# Mutating a nanobody against a DUF3862 domain

The target was a DUF3862 domain-containing protein from Gammaproteobacteria.

Target sequence: MFKKVTLTLCIATLTVLAGCNKLTEDNYSKLKMGMERKEVERIFGSPKECQSAFKATNCSWQEGDATLQVQFVESKVLSYFGNKIK

Starting nanobody, numbered sequentially along the chain: QVQLQESGGGLVQAGGSLRLSCAASGTIFSINIRGWYRQAPGKEREFVATIFNPTIISYADSVKGRFTISRDNAKNTVYLQMNSLKPEDTAVYYCAVVNIGPTLSPYWGQGTQVTVSS

Computed backbone of the complex, before any changes:
Amino acid sequence: MFKKVTLTLCIATLTVLAGCNKLTEDNYSKLKMGMERKEVERIFGSPKECQSAFKATNCSWQEGDATLQVQFVESKVLSYFGNKIK
Amino acid sequence: QVQLQESGGGLVQAGGSLRLSCAASGTIFSINIRGWYRQAPGKEREFVATIFNPTIISYADSVKGRFTISRDNAKNTVYLQMNSLKPEDTAVYYCAVVNIGPTLSPYWGQGTQVTVSS
Repeated sequence: MFKKVTLTLCIATLTVLAGCNKLTEDNYSKLKMGMERKEVERIFGSPKECQSAFKATNCSWQEGDATLQVQFVESKVLSYFGNKIK
Repeated sequence: QVQLQESGGGLVQAGGSLRLSCAASGTIFSINIRGWYRQAPGKEREFVATIFNPTIISYADSVKGRFTISRDNAKNTVYLQMNSLKPEDTAVYYCAVVNIGPTLSPYWGQGTQVTVSS
């Protein structure tokens, strides 16, 4: 159950000044159609920007060259696309 | 560009029914959401109903059980069946389309008047 010890703690000490990179292949693999926006934000943090129209929302995340775009309908993931995810 | 034309509005007595139609033309993406908003005199425009597909539909609480949204993709048309109409339903009804692409592109119709007399 627990891989709690190692990388998370080490990354936490380094991220105080610059923030932790959450645009990783491991996190990207967690995305699924129908996922609640709240859960997406738990995984990736607050989006860099969102545009909404009606009941649709597009949000983007960015870390360096890596980007993630997620499209929501009724606050559930409709589609997503990552570029240069590490 | 998308153009939207509402029709089917008019004057009806309380308890009556109307069916609104909204025909869309122009560049509609395969992934899009359709809906209806309304605006009564002196009030802000308010949500009525949206449809993404037959299983993803939302209604405002004030119209649940009385209004039904549907779409005919072959005719590029969305409908609002309004039953058990009340004077409080009096408003200009606007249809809307959002093209869902890399950015969201909303389009609005010109509106159709619905007047419900008591």

Nothing was measured in a laboratory: all structures and effects on binding are computed predictions.

## Val98Pro and Ile100Val

In the nanobody's CDR3, Val98 rested against the target's Ala53 and Phe54, and Ile100 against its Ala56 and Leu78. The mutant ranked far lower than the starting design and had no reliable pose. Proline may have distorted the loop, or the shorter valine may have loosened its hydrophobic contacts.

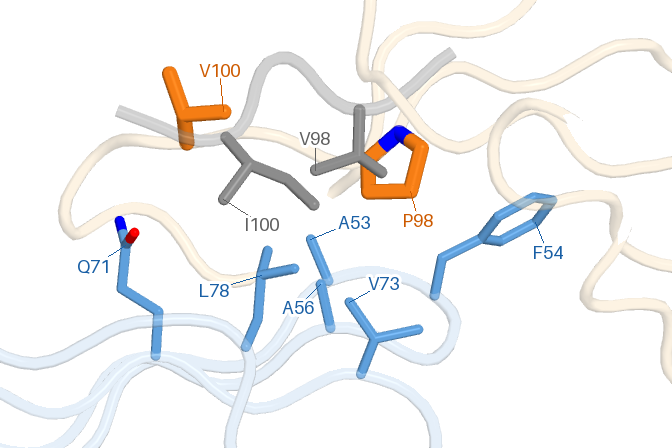
Val98Pro and Ile100Val laid onto the earlier pose near target Ala53, Phe54, Ala56 and Leu78, with old side chains gray, new ones orange and target residues blue. These views use one predicted model apiece and draw its polar contacts as dashes; a bond that most other predictions lack is treated as absent in the text.

## Ile33Phe and Ile56Phe

Ile33 in CDR1 lay against the target's Val73, while Ile56 in CDR2 only grazed Val73 and Glu74. With both replaced, the design ranked far lower and could not be placed with confidence. Two rigid aromatic rings may have been too bulky around the small valine.

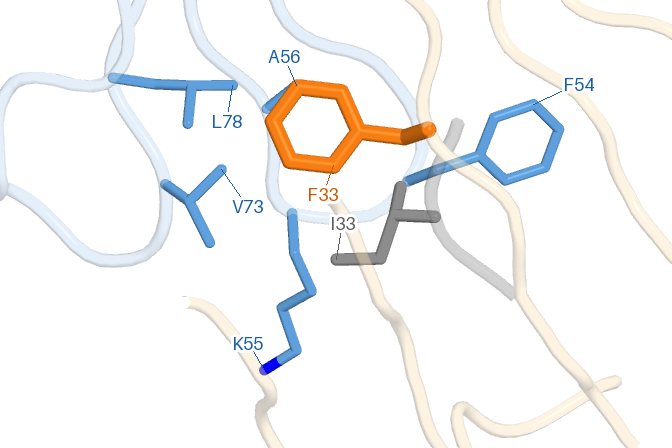
Ile33Phe beside target Lys55 and Val73.

## Ile31Asp and Leu104Val

CDR1's Ile31 brushed the target's Leu78. CDR3's Leu104 covered target Gln51, Ser52, Ala53, Ala56, Thr57 and Asn58, and its backbone hydrogen-bonded to Gln51. This pair ranked far lower, with no dependable pose. Valine probably could not span leucine's broad patch, although the new aspartate may also have cost something.

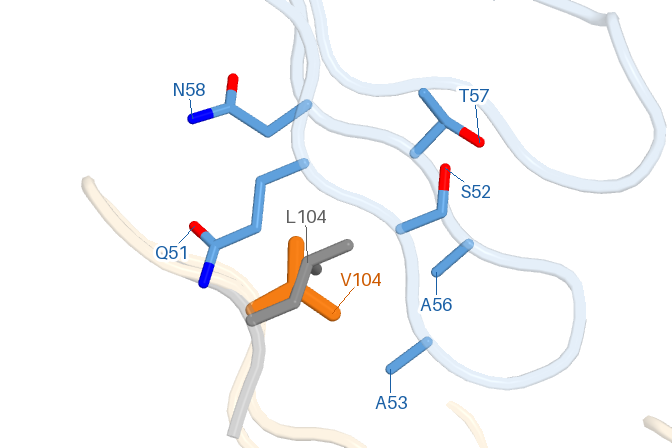
Leu104Val among target Gln51, Ala53, Ala56 and Asn58.

## Ser58Gly and Pro102Ser

Ser58 in CDR2 hydrogen-bonded to the target's Glu74, and the backbone of Pro102 in CDR3 to the target's Asn58. The mutant ranked lower, and its placement was uncertain. Serine can make the same backbone bond as proline, so losing the hydroxyl at position 58 was a plausible cause, as was added flexibility in the loops.

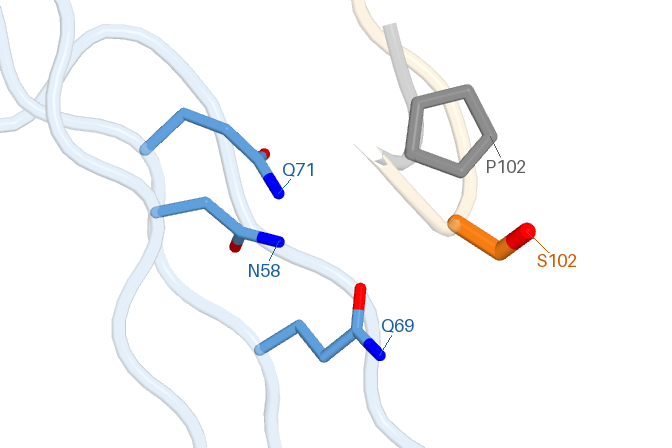
Pro102Ser near target Asn58 and Gln71.

## Ile100Leu and Thr103His

Ile100 sat on the target's Ala56 and Leu78, whereas its CDR3 neighbor Thr103 only skimmed target Gln51 and Asn58. The ranking hardly moved, so the starting sequence remained the working design. Leu100 made light contact with target Ala56, Gln71, Val73 and Leu78, and His103 stayed peripheral. Keeping the size and hydrophobicity of position 100 may have been enough.

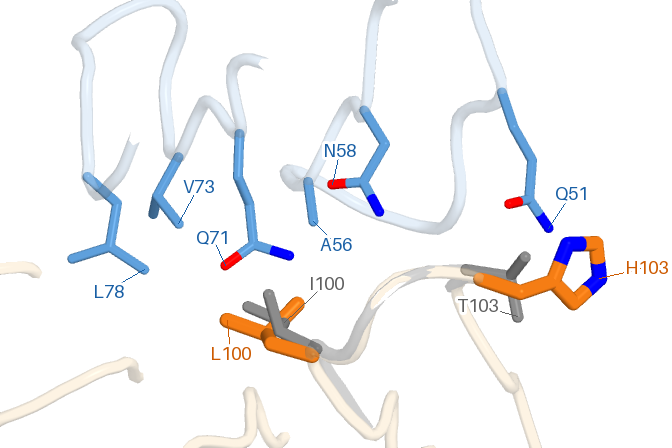
Ile100Leu and Thr103His near target Gln51, Ala56, Asn58 and Leu78.

## Gly35Lys and Ser58Arg

Gly35 in CDR1 had no consistent contact with the target, and Ser58 supplied its hydrogen bond to target Glu74. These mutations ranked far lower and gave no trustworthy complex. Arginine can pair with glutamate, but it may have been too long here. Added positive charge near the target's Lys55 was another possible cost.

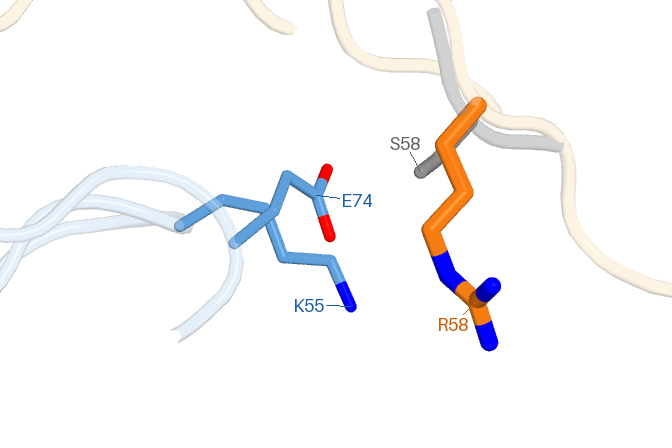
Ser58Arg laid onto the earlier pose, with target Lys55 and Glu74.

## Arg34Lys and Pro106Gly

Arg34 in CDR1 made no lasting target contact, while Pro106 in CDR3 leaned on the target's Ala53. The result ranked far lower, without a convincing pose. Glycine may have left CDR3 too mobile, or Arg34 may have supported the nanobody's own structure. The contacts did not settle the cause.

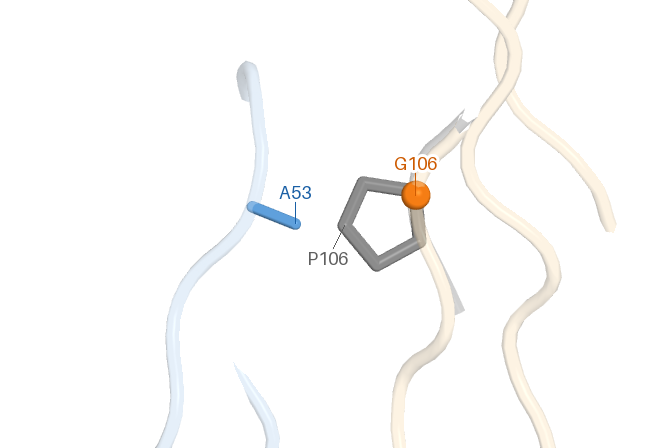
Pro106Gly laid onto the earlier pose, next to target Ala53.

## Ile33Leu and Ile56Leu

Ile33 contacted the target's Val73, and Ile56 sat at the fringe of Val73 and Glu74. The double leucine mutant ranked higher and became the working design.

Leu33 now lay against the target's Lys55, and Leu56 took over the packing on Val73. Elsewhere, the nanobody's Leu104 lost its packing and hydrogen bond with target Gln51. Leucine has the same volume as isoleucine but branches farther from the backbone, so shape probably mattered, especially as the bulkier phenylalanine pair had ranked far lower. Neither leucine was tried alone.

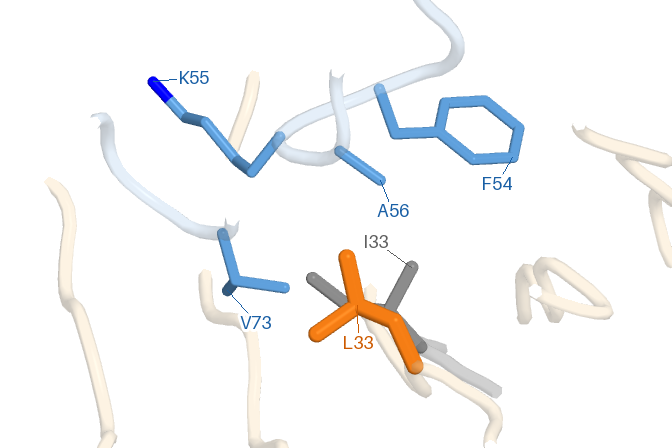
Ile33Leu beside target Lys55 and Val73.

## Val98Ile and Leu104Met

In CDR3, Val98 touched the target's Ala53 and Phe54, and Leu104 spread over its Ser52, Ala53, Ala56, Thr57 and Asn58. Conservative as they were, the mutations ranked far lower than the working design, and no reliable pose emerged. Hydrophobicity alone seemed insufficient: isoleucine adds bulk, and methionine trades leucine's fork for a flexible chain.

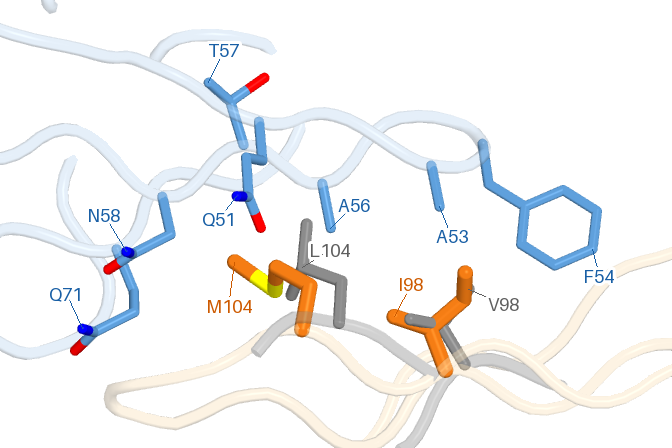
Val98Ile and Leu104Met near target Ala53, Phe54, Ala56 and Asn58.

## Phe52Leu and Pro106Ser

CDR2's Phe52 bridged the target's Val73 and Leu78, and Pro106 now met both Ala53 and Phe54 of the target. This mutant ranked about level and was not carried forward.

Leu52 held only Val73, and Ser106 scarcely reached Ala53, but the nanobody's Leu104 regained its packing and hydrogen bond with target Gln51. Gains and losses may have cancelled. Position 106 evidently did not require proline.

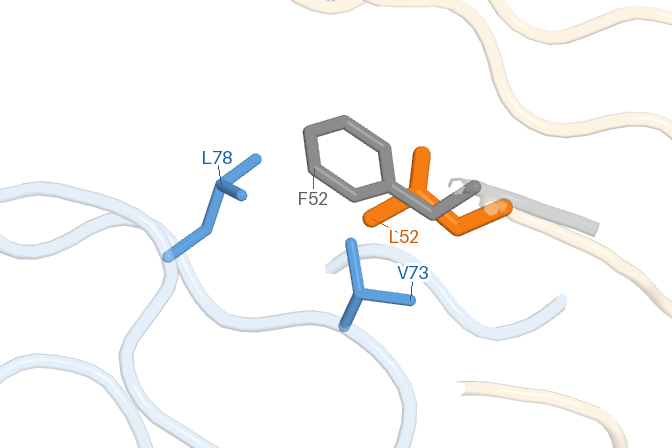
Phe52Leu with target Val73 and Leu78.

## Leu33Ile and Gly101Gln

Leu33 rested on the target's Lys55, and the backbone of Gly101 in CDR3 hydrogen-bonded to target Asn58 and Gln71. The mutant ranked far lower and had no credible placement. Because Ile33 had been compatible with the starting pose, Gly101Gln was the likelier cause. Glycine permits backbone angles and close approaches that are difficult for other residues.

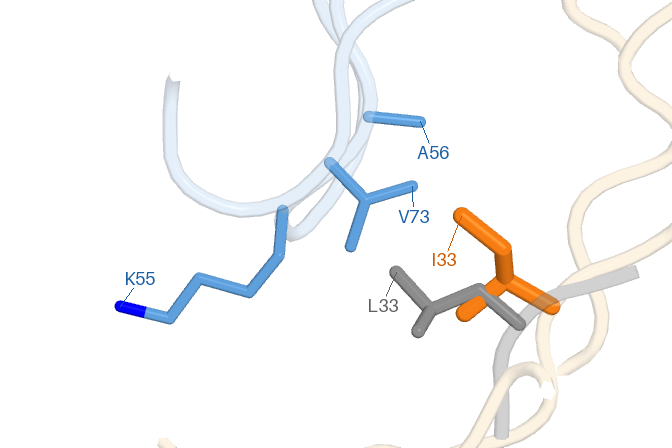
Leu33Ile near target Lys55, Ala56 and Val73.

## Ala96Met and Leu104Gln

Ala96, at the base of CDR3, sat against the target's Phe54, while Leu104 covered the patch around target Ala53 and Ala56. The design ranked far lower, its pose unresolved. Methionine may have crowded Phe54, and glutamine, like valine and methionine before it, may have failed to reproduce leucine's fit at position 104.

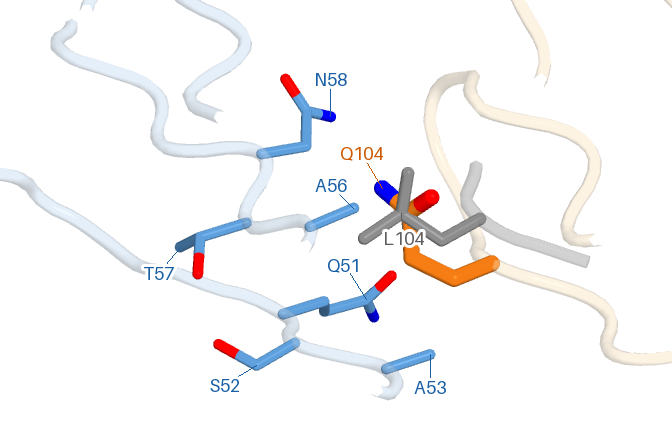
Leu104Gln among target Ser52, Ala53, Ala56 and Thr57.

## Gly35Leu and Ile57Ser

Neither Gly35 in CDR1 nor Ile57 in CDR2 touched the target consistently. Together, the mutations ranked higher, and both entered the working design.

Leu35 reached the target's Phe54 and Lys55, while Ser57 stayed out of contact. The nanobody's Leu33 added packing on target Val73, although its Thr50 lost a hydrogen bond to target Glu74. Leucine probably filled empty space beside the aromatic ring and the lysine's hydrocarbon stem, where the charged Lys35 tried earlier would have been less at home. An indirect contribution from Ser57 could not be excluded.

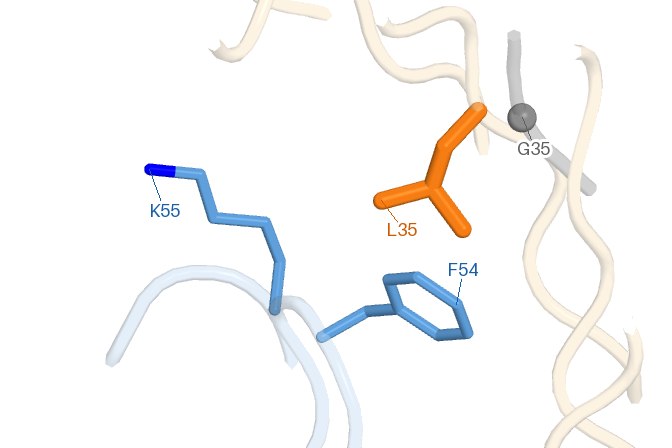
Gly35Leu with target Phe54 and Lys55.

## Leu33Met and Leu104Asp

Leu33 spanned the target's Lys55 and Val73. Leu104 covered its usual patch and was again hydrogen-bonded to target Gln51. Replacing both gave a design that ranked far lower and lacked a dependable pose. Burying a short, charged aspartate against uncharged residues would be costly, though Met33 may have shared the blame.

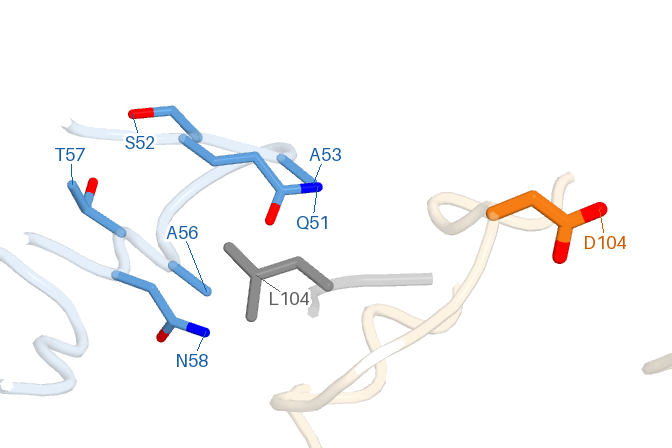
Leu104Asp laid onto the earlier pose, among target Gln51, Ala53, Ala56 and Asn58.

## Ile31Arg and Thr50Ala

Ile31 only grazed the target's Leu78, and Thr50 in CDR2 was by now loosely touching target Lys55 and Glu74. The mutant ranked higher and became the new working design.

Arg31 lay along Leu78 and hydrogen-bonded to the target's Ser79. Ala50 stayed marginal, and the nanobody's Leu56 gained packing on target Glu74. Arginine's long stem and polar tip seemed to suit this mixed surface, offering reach that the earlier Asp31 lacked. Trimming Thr50 may also have helped.

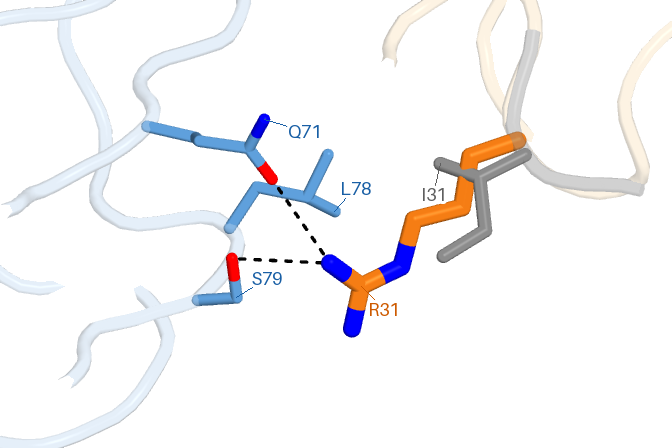
Ile31Arg near target Gln71, Leu78 and Ser79.

## Pro102Phe and Pro106Asp

Pro102 bonded through its backbone to the target's Asn58, and Pro106 lay on target Ala53 and Phe54. The ranking was essentially unchanged, and the working design stood.

Phe102 kept the backbone bond and Asp106 kept the packing, although the nanobody's Leu33 lost its packing on target Val73. A backbone bond needs no particular side chain, which probably explained the tolerance at position 102.

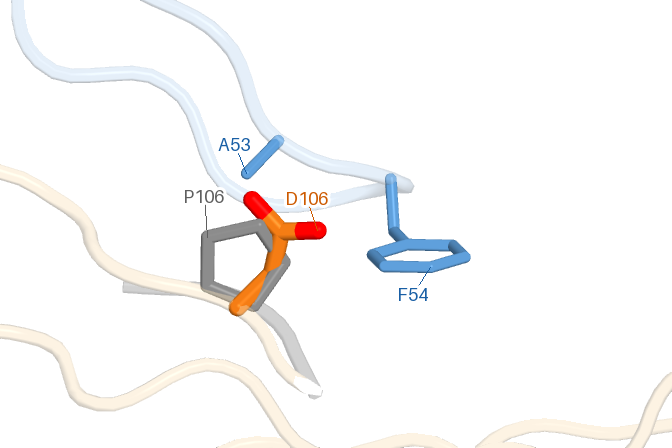
Pro106Asp beside target Ala53 and Phe54.

## The resulting design

The best design carried Ile31Arg, Ile33Leu, Gly35Leu, Thr50Ala, Ile56Leu and Ile57Ser, all in CDR1 and CDR2. It ranked far higher than the start, with a moderately confident predicted interface.

Final sequence: QVQLQESGGGLVQAGGSLRLSCAASGTIFSRNLRLWYRQAPGKEREFVAAIFNPTLSSYADSVKGRFTISRDNAKNTVYLQMNSLKPEDTAVYYCAVVNIGPTLSPYWGQGTQVTVSS

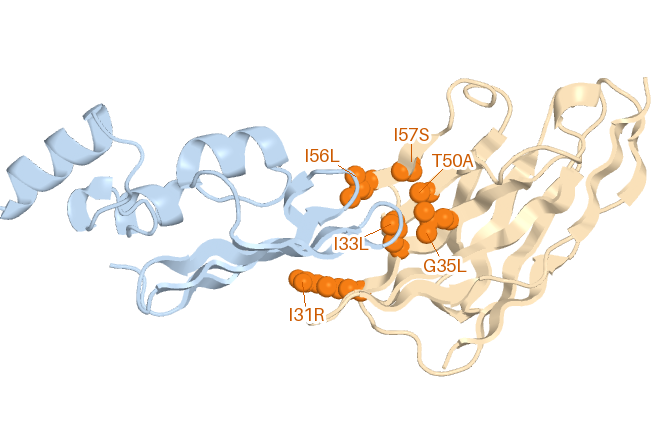
The final complex, with the target pale blue, the nanobody pale orange and side chains that differ from the start as orange spheres.

## What this target wants from a binder

The predictions favored a hydrophobic enclosure for the target's loop residue Phe54, formed by the nanobody's Leu35, Ala96, Val98 and Pro106 and framework Tyr37 and Trp108. Beside it, the nanobody's Leu33 and Phe47 packed against target Lys55.

On the target's strands, they favored aliphatic or aromatic side chains over Val73 and Leu78, supplied by Leu33, Phe52, Leu56 and Ile100. Leu104 covered the patch around target Ala53 and Ala56. The favored polar contacts ran from the nanobody's Arg31 to target Ser79, from its Ser58 to target Glu74, and from its CDR3 backbone to target Gln51, Asn58 and Gln71.

The predictions argued against replacing the nanobody's Leu104, Val98 or Ser58 and, on thinner evidence, Gly101 or Ala96. They also disfavored phenylalanines at 33 and 56 together, and lysine at 35 alongside arginine at 58. Because all mutations came in pairs, these cautions remain inferences. Positions 102, 103 and 106 accepted some substitutions without benefit. Overall, the predictions favored preserving the core of CDR3 while fitting leucines, and a long arginine at the edge, into underused space around CDR1 and CDR2.